Mutating a minibinder against a protein-serine/threonine phosphatase

The target is a protein-serine/threonine phosphatase from Protostomia.

Target sequence: MDLAMFSQIAEITNSLYLSSAAAVRGEKIRSLGITHIINVTLEIPNLQLPNLECIQIRIDDSPSASLGLYFDRCADKINMVDRKGGKTLVHCVAGVSRSASICIAYLMKYHRLTLEQAYRHVKRRRSVIHPNVGFWRQLIDYERRLFGRTTVKMVESSIGWIPDVYYQETKSMMWFPTSSPRFGY

Starting binder: EELTEKERLLAFLISSMTQLRRKIRTSSDPEERRYYRFLYNYFARAYRRALAEFIDDEDDDDDD

Co-folded model of the target and the binder:
Amino acid sequence: MDLAMFSQIAEITNSLYLSSAAAVRGEKIRSLGITHIINVTLEIPNLQLPNLECIQIRIDDSPSASLGLYFDRCADKINMVDRKGGKTLVHCVAGVSRSASICIAYLMKYHRLTLEQAYRHVKRRRSVIHPNVGFWRQLIDYERRLFGRTTVKMVESSIGWIPDVYYQETKSMMWFPTSSPRFGY
Amino acid sequence: EELTEKERLLAFLISSMTQLRRKIRTSSDPEERRYYRFLYNYFARAYRRALAEFIDDEDDDDDD
Repeated sequence: MDLAMFSQIAEITNSLYLSSAAAVRGEKIRSLGITHIINVTLEIPNLQLPNLECIQIRIDDSPSASLGLYFDRCADKINMVDRKGGKTLVHCVAGVSRSASICIAYLMKYHRLTLEQAYRHVKRRRSVIHPNVGFWRQLIDYERRLFGRTTVKMVESSIGWIPDVYYQETKSMMWFPTSSPRFGY
Repeated sequence: EELTEKERLLAFLISSMTQLRRKIRTSSDPEERRYYRFLYNYFARAYRRALAEFIDDEDDDDDD
């Protein structure tokens, strides 16, 4: 269950991958043809390999961290790499929040998906993603900036403010694959 | 070699849990603490699974 998620490198598009830091191994990187890494951590040093370009975005996985300041820079980098025939891996520590948020921002900017659509796309490919609520606020602001409207709202719940897309997941514990008999009601 | 990979995973999980415990203790933001507890529990479940697998592999090796 959880071990498979730590070894997974999820394909988000044909040129964009998402993972935890634990999955970042030289053999996997070479076998997938990954040419660029965006490392969204304070904690993990960049992998050093020939013909691999790495940048580090030094942001903590905290609701108060300003990840949104890097959405355009990271999205533009992913797009530029794709246009040159390269492939990008975006990772953080767990592959559930910081790196997932960067992938979502890219899909909004360059694939013109709404925030809800981009989240569902990434969630389908990596079921454990769970951006922190501060990053959700920043993604909502980014969608508004890009499209002039929003598709996800923050709502108050028994566990605090959450994005409305979590509403179903929170009630059923649905962020774990296959586990919920609740879906049958 | 597989043992090396499993040992690396265990060390990664322990290091991650250790850092999260410190962040929970030192954070003054309830929203932040709630999120770090979520991550801690995620890593803790993975750690228990990885440890059980590691122990099972050693037991299988001793069955020669």

Nothing here was measured experimentally; structures and binding effects alike are computational predictions.

The first candidate is Y35→R, in the binder's second helix. Should it be adopted, the target is predicted to be held far more weakly. Y35 hydrogen-bonds to the target's D61, S97 and H130 backbone, and rests against D61 and N132. With arginine, no reliable binding pose emerges, so the site probably needs the rigid ring and its hydroxyl. The starting design remains the baseline.

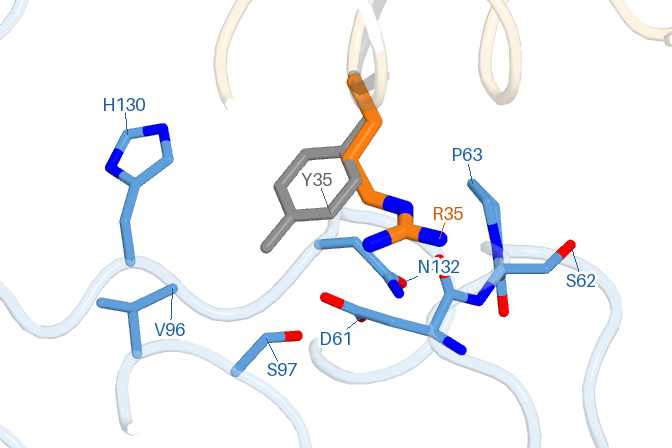
Y35→R overlaid on the earlier pose, with the old side chain gray, the new one orange, and target residues including D61, S97 and H130 blue. These views use one predicted model apiece and draw its polar contacts as dashes; the text counts only contacts that most of the models share.

Relative to the baseline, E31→H seems in the model to strongly disfavor complex formation. E31, early in helix 2, forms a salt bridge with the target's R137 and touches V133. Histidine lacks the negative charge, which may be why this candidate cannot be placed convincingly. E31 stays.

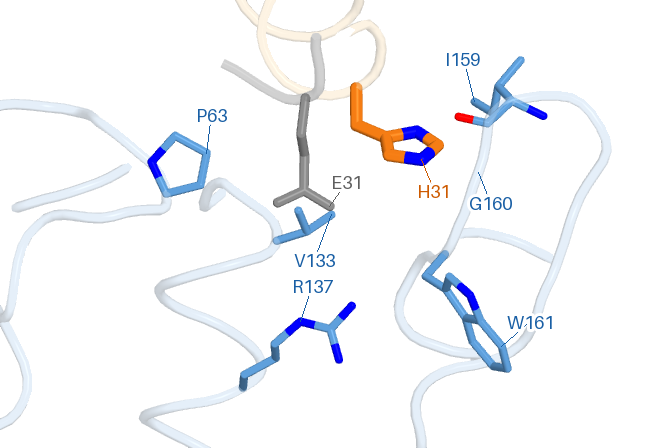
E31→H beside target residues P63, V133 and R137.

Modelling F43→D suggests much poorer binding. F43 lies in helix 2 against the target's F6 and A94, whereas the aspartate candidate finds no dependable pose. Burying a charge against nonpolar groups is costly, a likely reason, and the mutation is discarded.

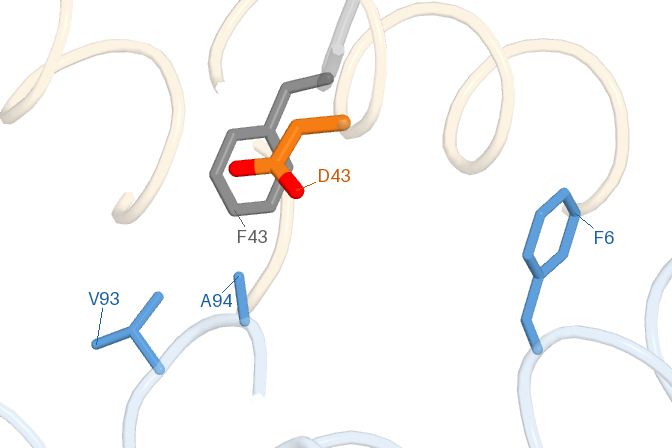
F43→D with target residues F6, V93 and A94.

The A46→V candidate is a keeper, predicted to bind far better. Alanine at this helix 2 position reaches only the target's F6, while valine also meets D2 and L3, so its extra methyl groups probably fill spare room. Elsewhere, binder Y35 gains packing against target S97, and binder E53 against target L3. This becomes the baseline.

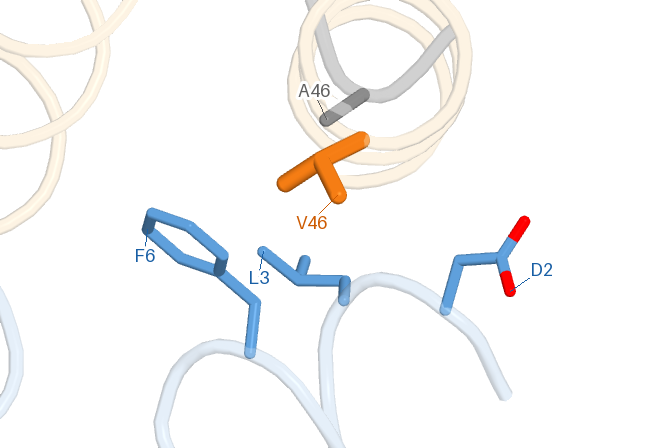
A46→V with target residues D2, L3 and F6.

Should F38→H be adopted, a far weaker hold on the target is expected. F38, midway along helix 2, leans on the target's H130; with histidine, the binder's placement becomes uncertain. A smaller, more polar ring apparently cannot substitute, so F38 stays.

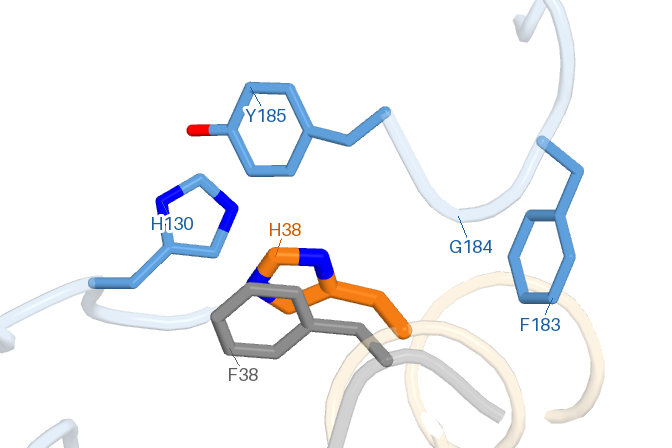
F38→H near target residues H130, F183 and Y185.

Against the baseline, V46→R is predicted to strongly disfavor complex formation. Valine nestles among the target's D2, L3 and F6, but arginine yields no trustworthy pose. Despite the nearby acidic D2, a long, charged side chain seems ill suited to this mostly greasy spot. Valine is retained.

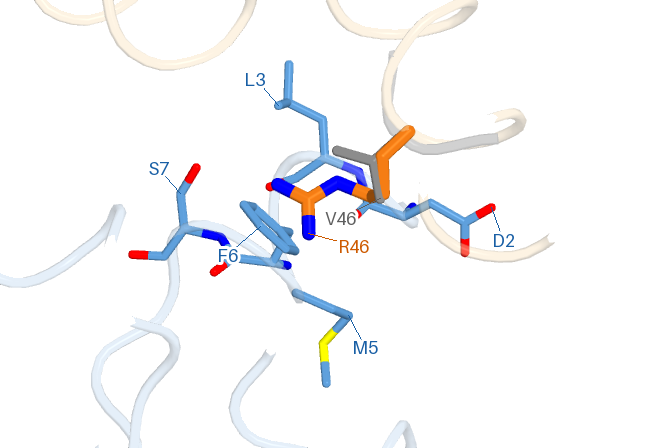
V46→R overlaid on the earlier pose, near target residues D2, L3 and F6.

Modelling R49→L suggests essentially unchanged binding. R49, late in helix 2, only grazes the target's M1, D2 and L3. Leucine settles against M1, as does binder Y42. However, binder R45 loses its salt bridge to target D2, and packing is lost between binder V46 and D2 and between binder Y35 and target S97. Gains and losses may cancel, and the baseline stands.

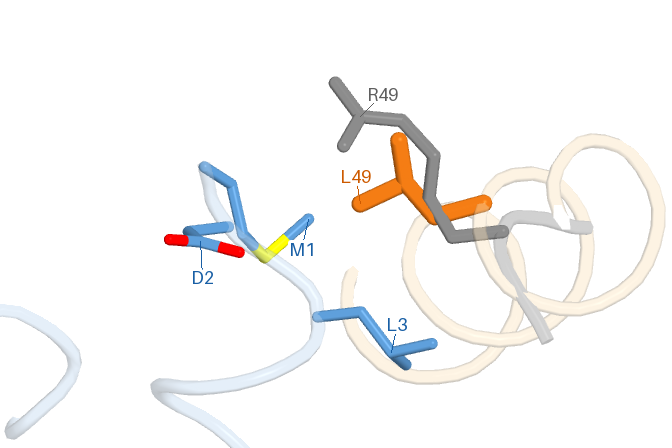
R49→L with target residues M1, D2 and L3.

The A50→V candidate is one to drop, with far worse predicted binding. A50 in helix 2 sits against the target's L3, but the mutant adopts a different pose, with valine against target H130. Perhaps the branched side chain fits the original arrangement poorly, though the contacts do not establish why the binder moves.

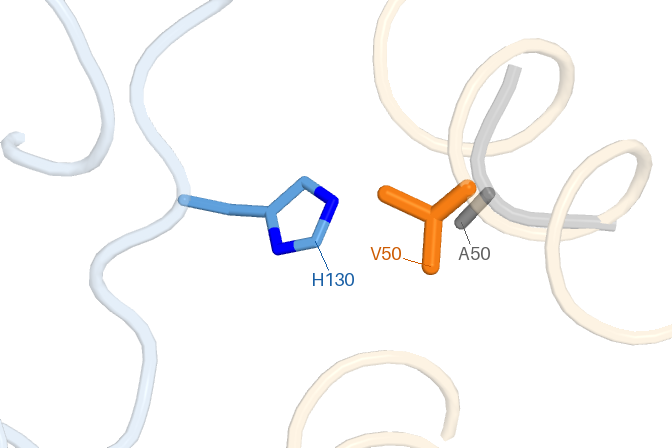
A50→V near target H130, with the old binder overlaid on the new pose.

Should F43→Q be adopted, the target is expected to be held more weakly. Glutamine only brushes the target's F6 and A94, where phenylalanine packs properly. A new hydrogen bond from binder Y36 to the target's D61 backbone apparently cannot compensate. Together with the aspartate result, this suggests that the position needs hydrophobic bulk, and F43 stays.

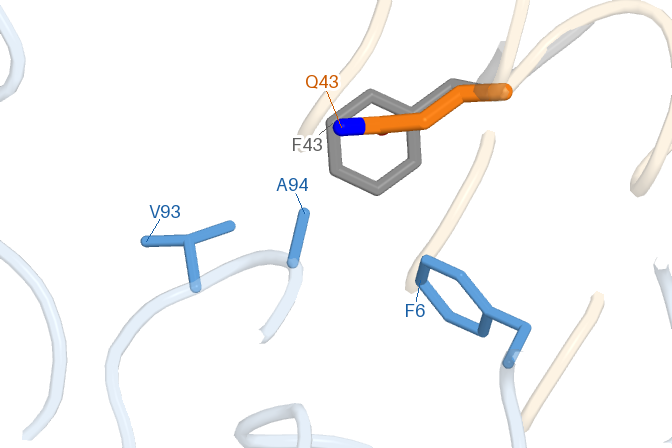
F43→Q with target residues F6, V93 and A94.

Relative to the baseline, Y42→F seems in the model to favor complex formation. Either ring at this helix 2 position contacts the target's F6, V96 and V128, and binder V46 actually loses contact with target D2 and L3. The contacts therefore don't explain the gain, though removing a hydroxyl from nonpolar surroundings could lower the cost of shedding water. The baseline now carries V46 and F42.

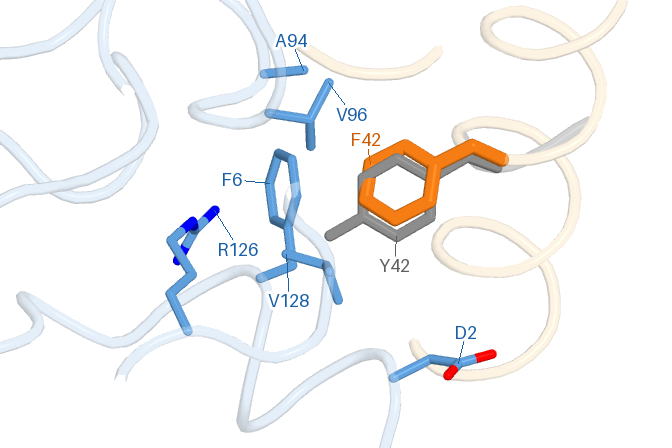
Y42→F among target residues including F6, V96 and V128.

Modelling E53→M suggests about the same binding. Both side chains reach from the far end of helix 2 to the target's L3, so that contact seems indifferent to charge. E53 is kept.

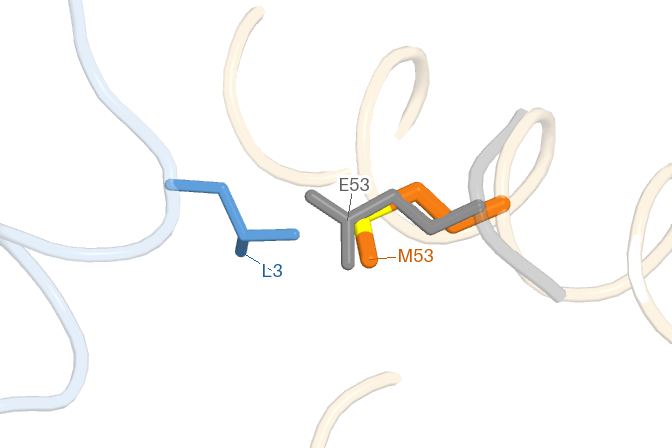
E53→M beside target L3.

The A50→Y candidate brings no real predicted gain or loss. Tyrosine only skims the target's L3, which alanine rests against, while binder F54 picks up contact with L3. Size alone is therefore unlikely to explain the valine result here, although the baseline has changed in between. Alanine stays.

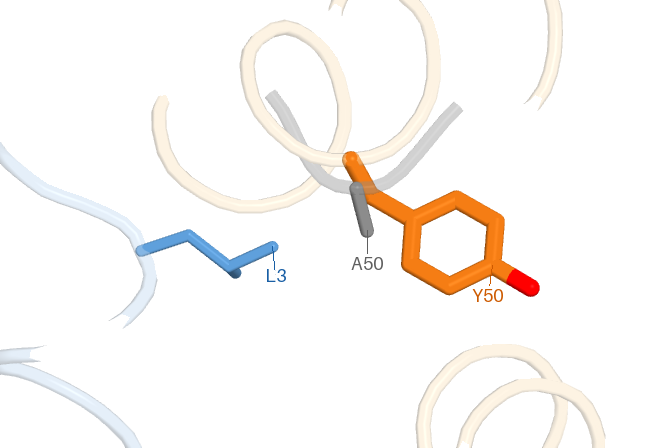
A50→Y beside target L3.

Should R33→K be adopted, the target is predicted to be held about equally tightly. Neither residue makes lasting contact with the target from this helix 2 position, and the charge is conserved. The baseline is unchanged.

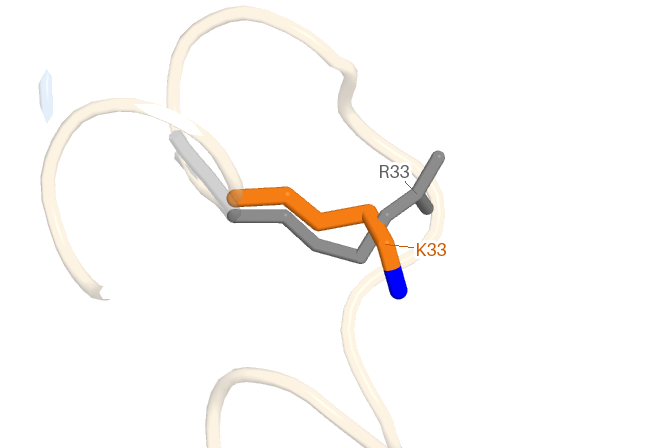
R33→K, with no target residue close enough to draw.

Compared with the baseline, E32→M is computed to strongly disfavor complex formation. E32, early in helix 2, hydrogen-bonds to the target's S62 and lies against S62 and P63; methionine keeps only the P63 contact. Binder E31 and Y35 also lose packing against target V133 and S97, respectively, although Y35 gains a hydrogen bond to target D61 and binder V46 regains target L3. Losing a polar anchor on this loop is the likely problem, so E32 stays.

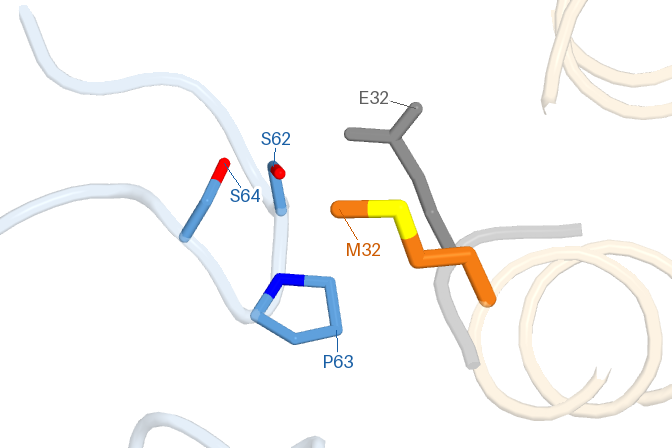
E32→M with target residues S62, P63 and S64.

Modelling D29→S suggests little change in binding. This binder loop position has no persistent target contact with either side chain. Binder E32 gains a hydrogen bond to target S64, while binder Y35 loses packing against target S97. The mutation is not carried forward.

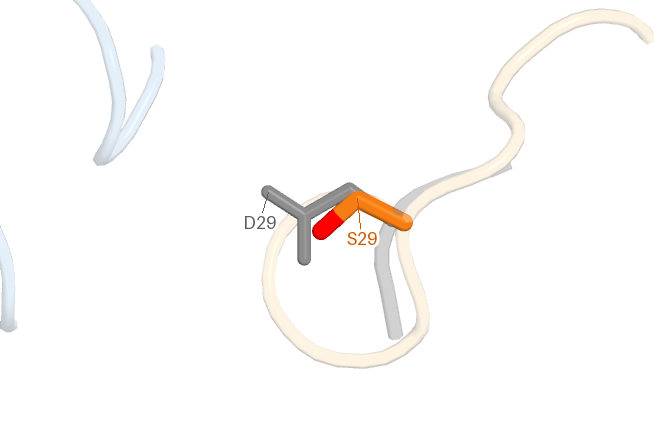
D29→S, with no target residue near enough to show.

The E32→D candidate is roughly a draw in predicted binding. Aspartate still touches the target's S62 and P63, but hydrogen-bonds to the S64 side chain and backbone instead of S62. Binder Y35, Y36 and L39 gain packing against target P63, S62 and D61, respectively, while binder R34 loses it against target I159. Set beside methionine, this suggests that a hydrogen-bonding carboxylate matters more than length. The baseline keeps E32.

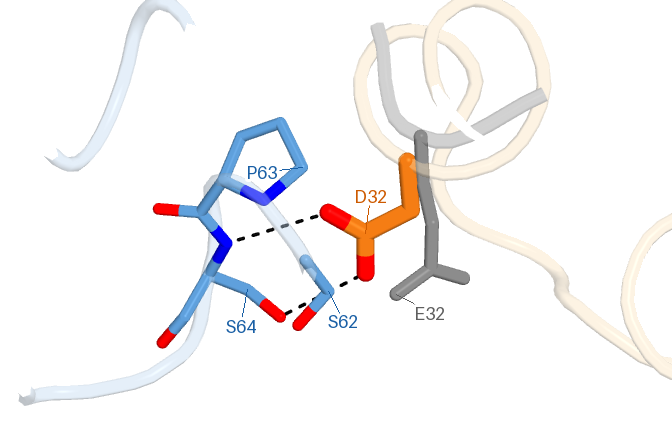
E32→D with target residues S62, P63 and S64.

Should R8→K be adopted, the predicted hold on the target stays about the same. R8 in helix 1 sits close to the target's similarly charged R25, whereas lysine makes no consistent contact. Any repulsion may be minor, or may persist because lysine is also positive. R8 remains.

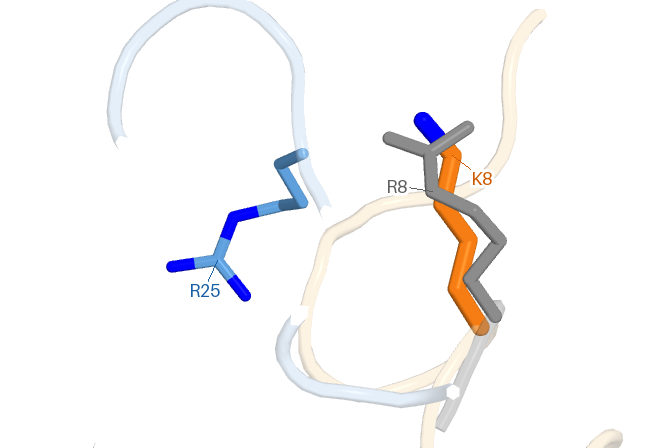
R8→K near target R25.

The best design overall combines A46→V and Y42→F, and is predicted to bind far better than the start, with a confidently modelled interface.

Final binder: EELTEKERLLAFLISSMTQLRRKIRTSSDPEERRYYRFLYNFFARVYRRALAEFIDDEDDDDDD

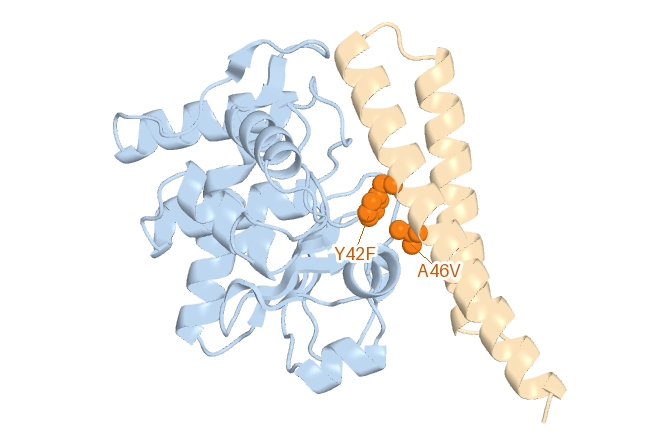
The final complex, with the target pale blue, the binder pale orange, and the side chains from A46→V and Y42→F as orange spheres.

The predictions favor a hydrophobic binder face around the target's F6. That means phenylalanine at binder positions 42 and 43 and a compact valine at 46, alongside L9, F12 and L13 from helix 1, which contact F6 but are untested. Binder F38 against target H130 also appears important. Avoid charge at 43 or 46 and added polarity at 38, 42 or 43.

The polar part of the site favors binder Y35 hydrogen-bonding to target S97 and the H130 backbone, binder E31 pairing with target R137, and either acid at binder position 32 facing the target's S62 to S64 loop. Binder K23 also forms salt bridges with target E43 and D60, though its contribution is untested. Binder positions 8, 29, 33, 49 and 53 tolerate the mutations tried, and 50 accepts alanine or tyrosine. The predictions argue against valine at 50, arginine at 35, histidine at 31 and methionine at 32.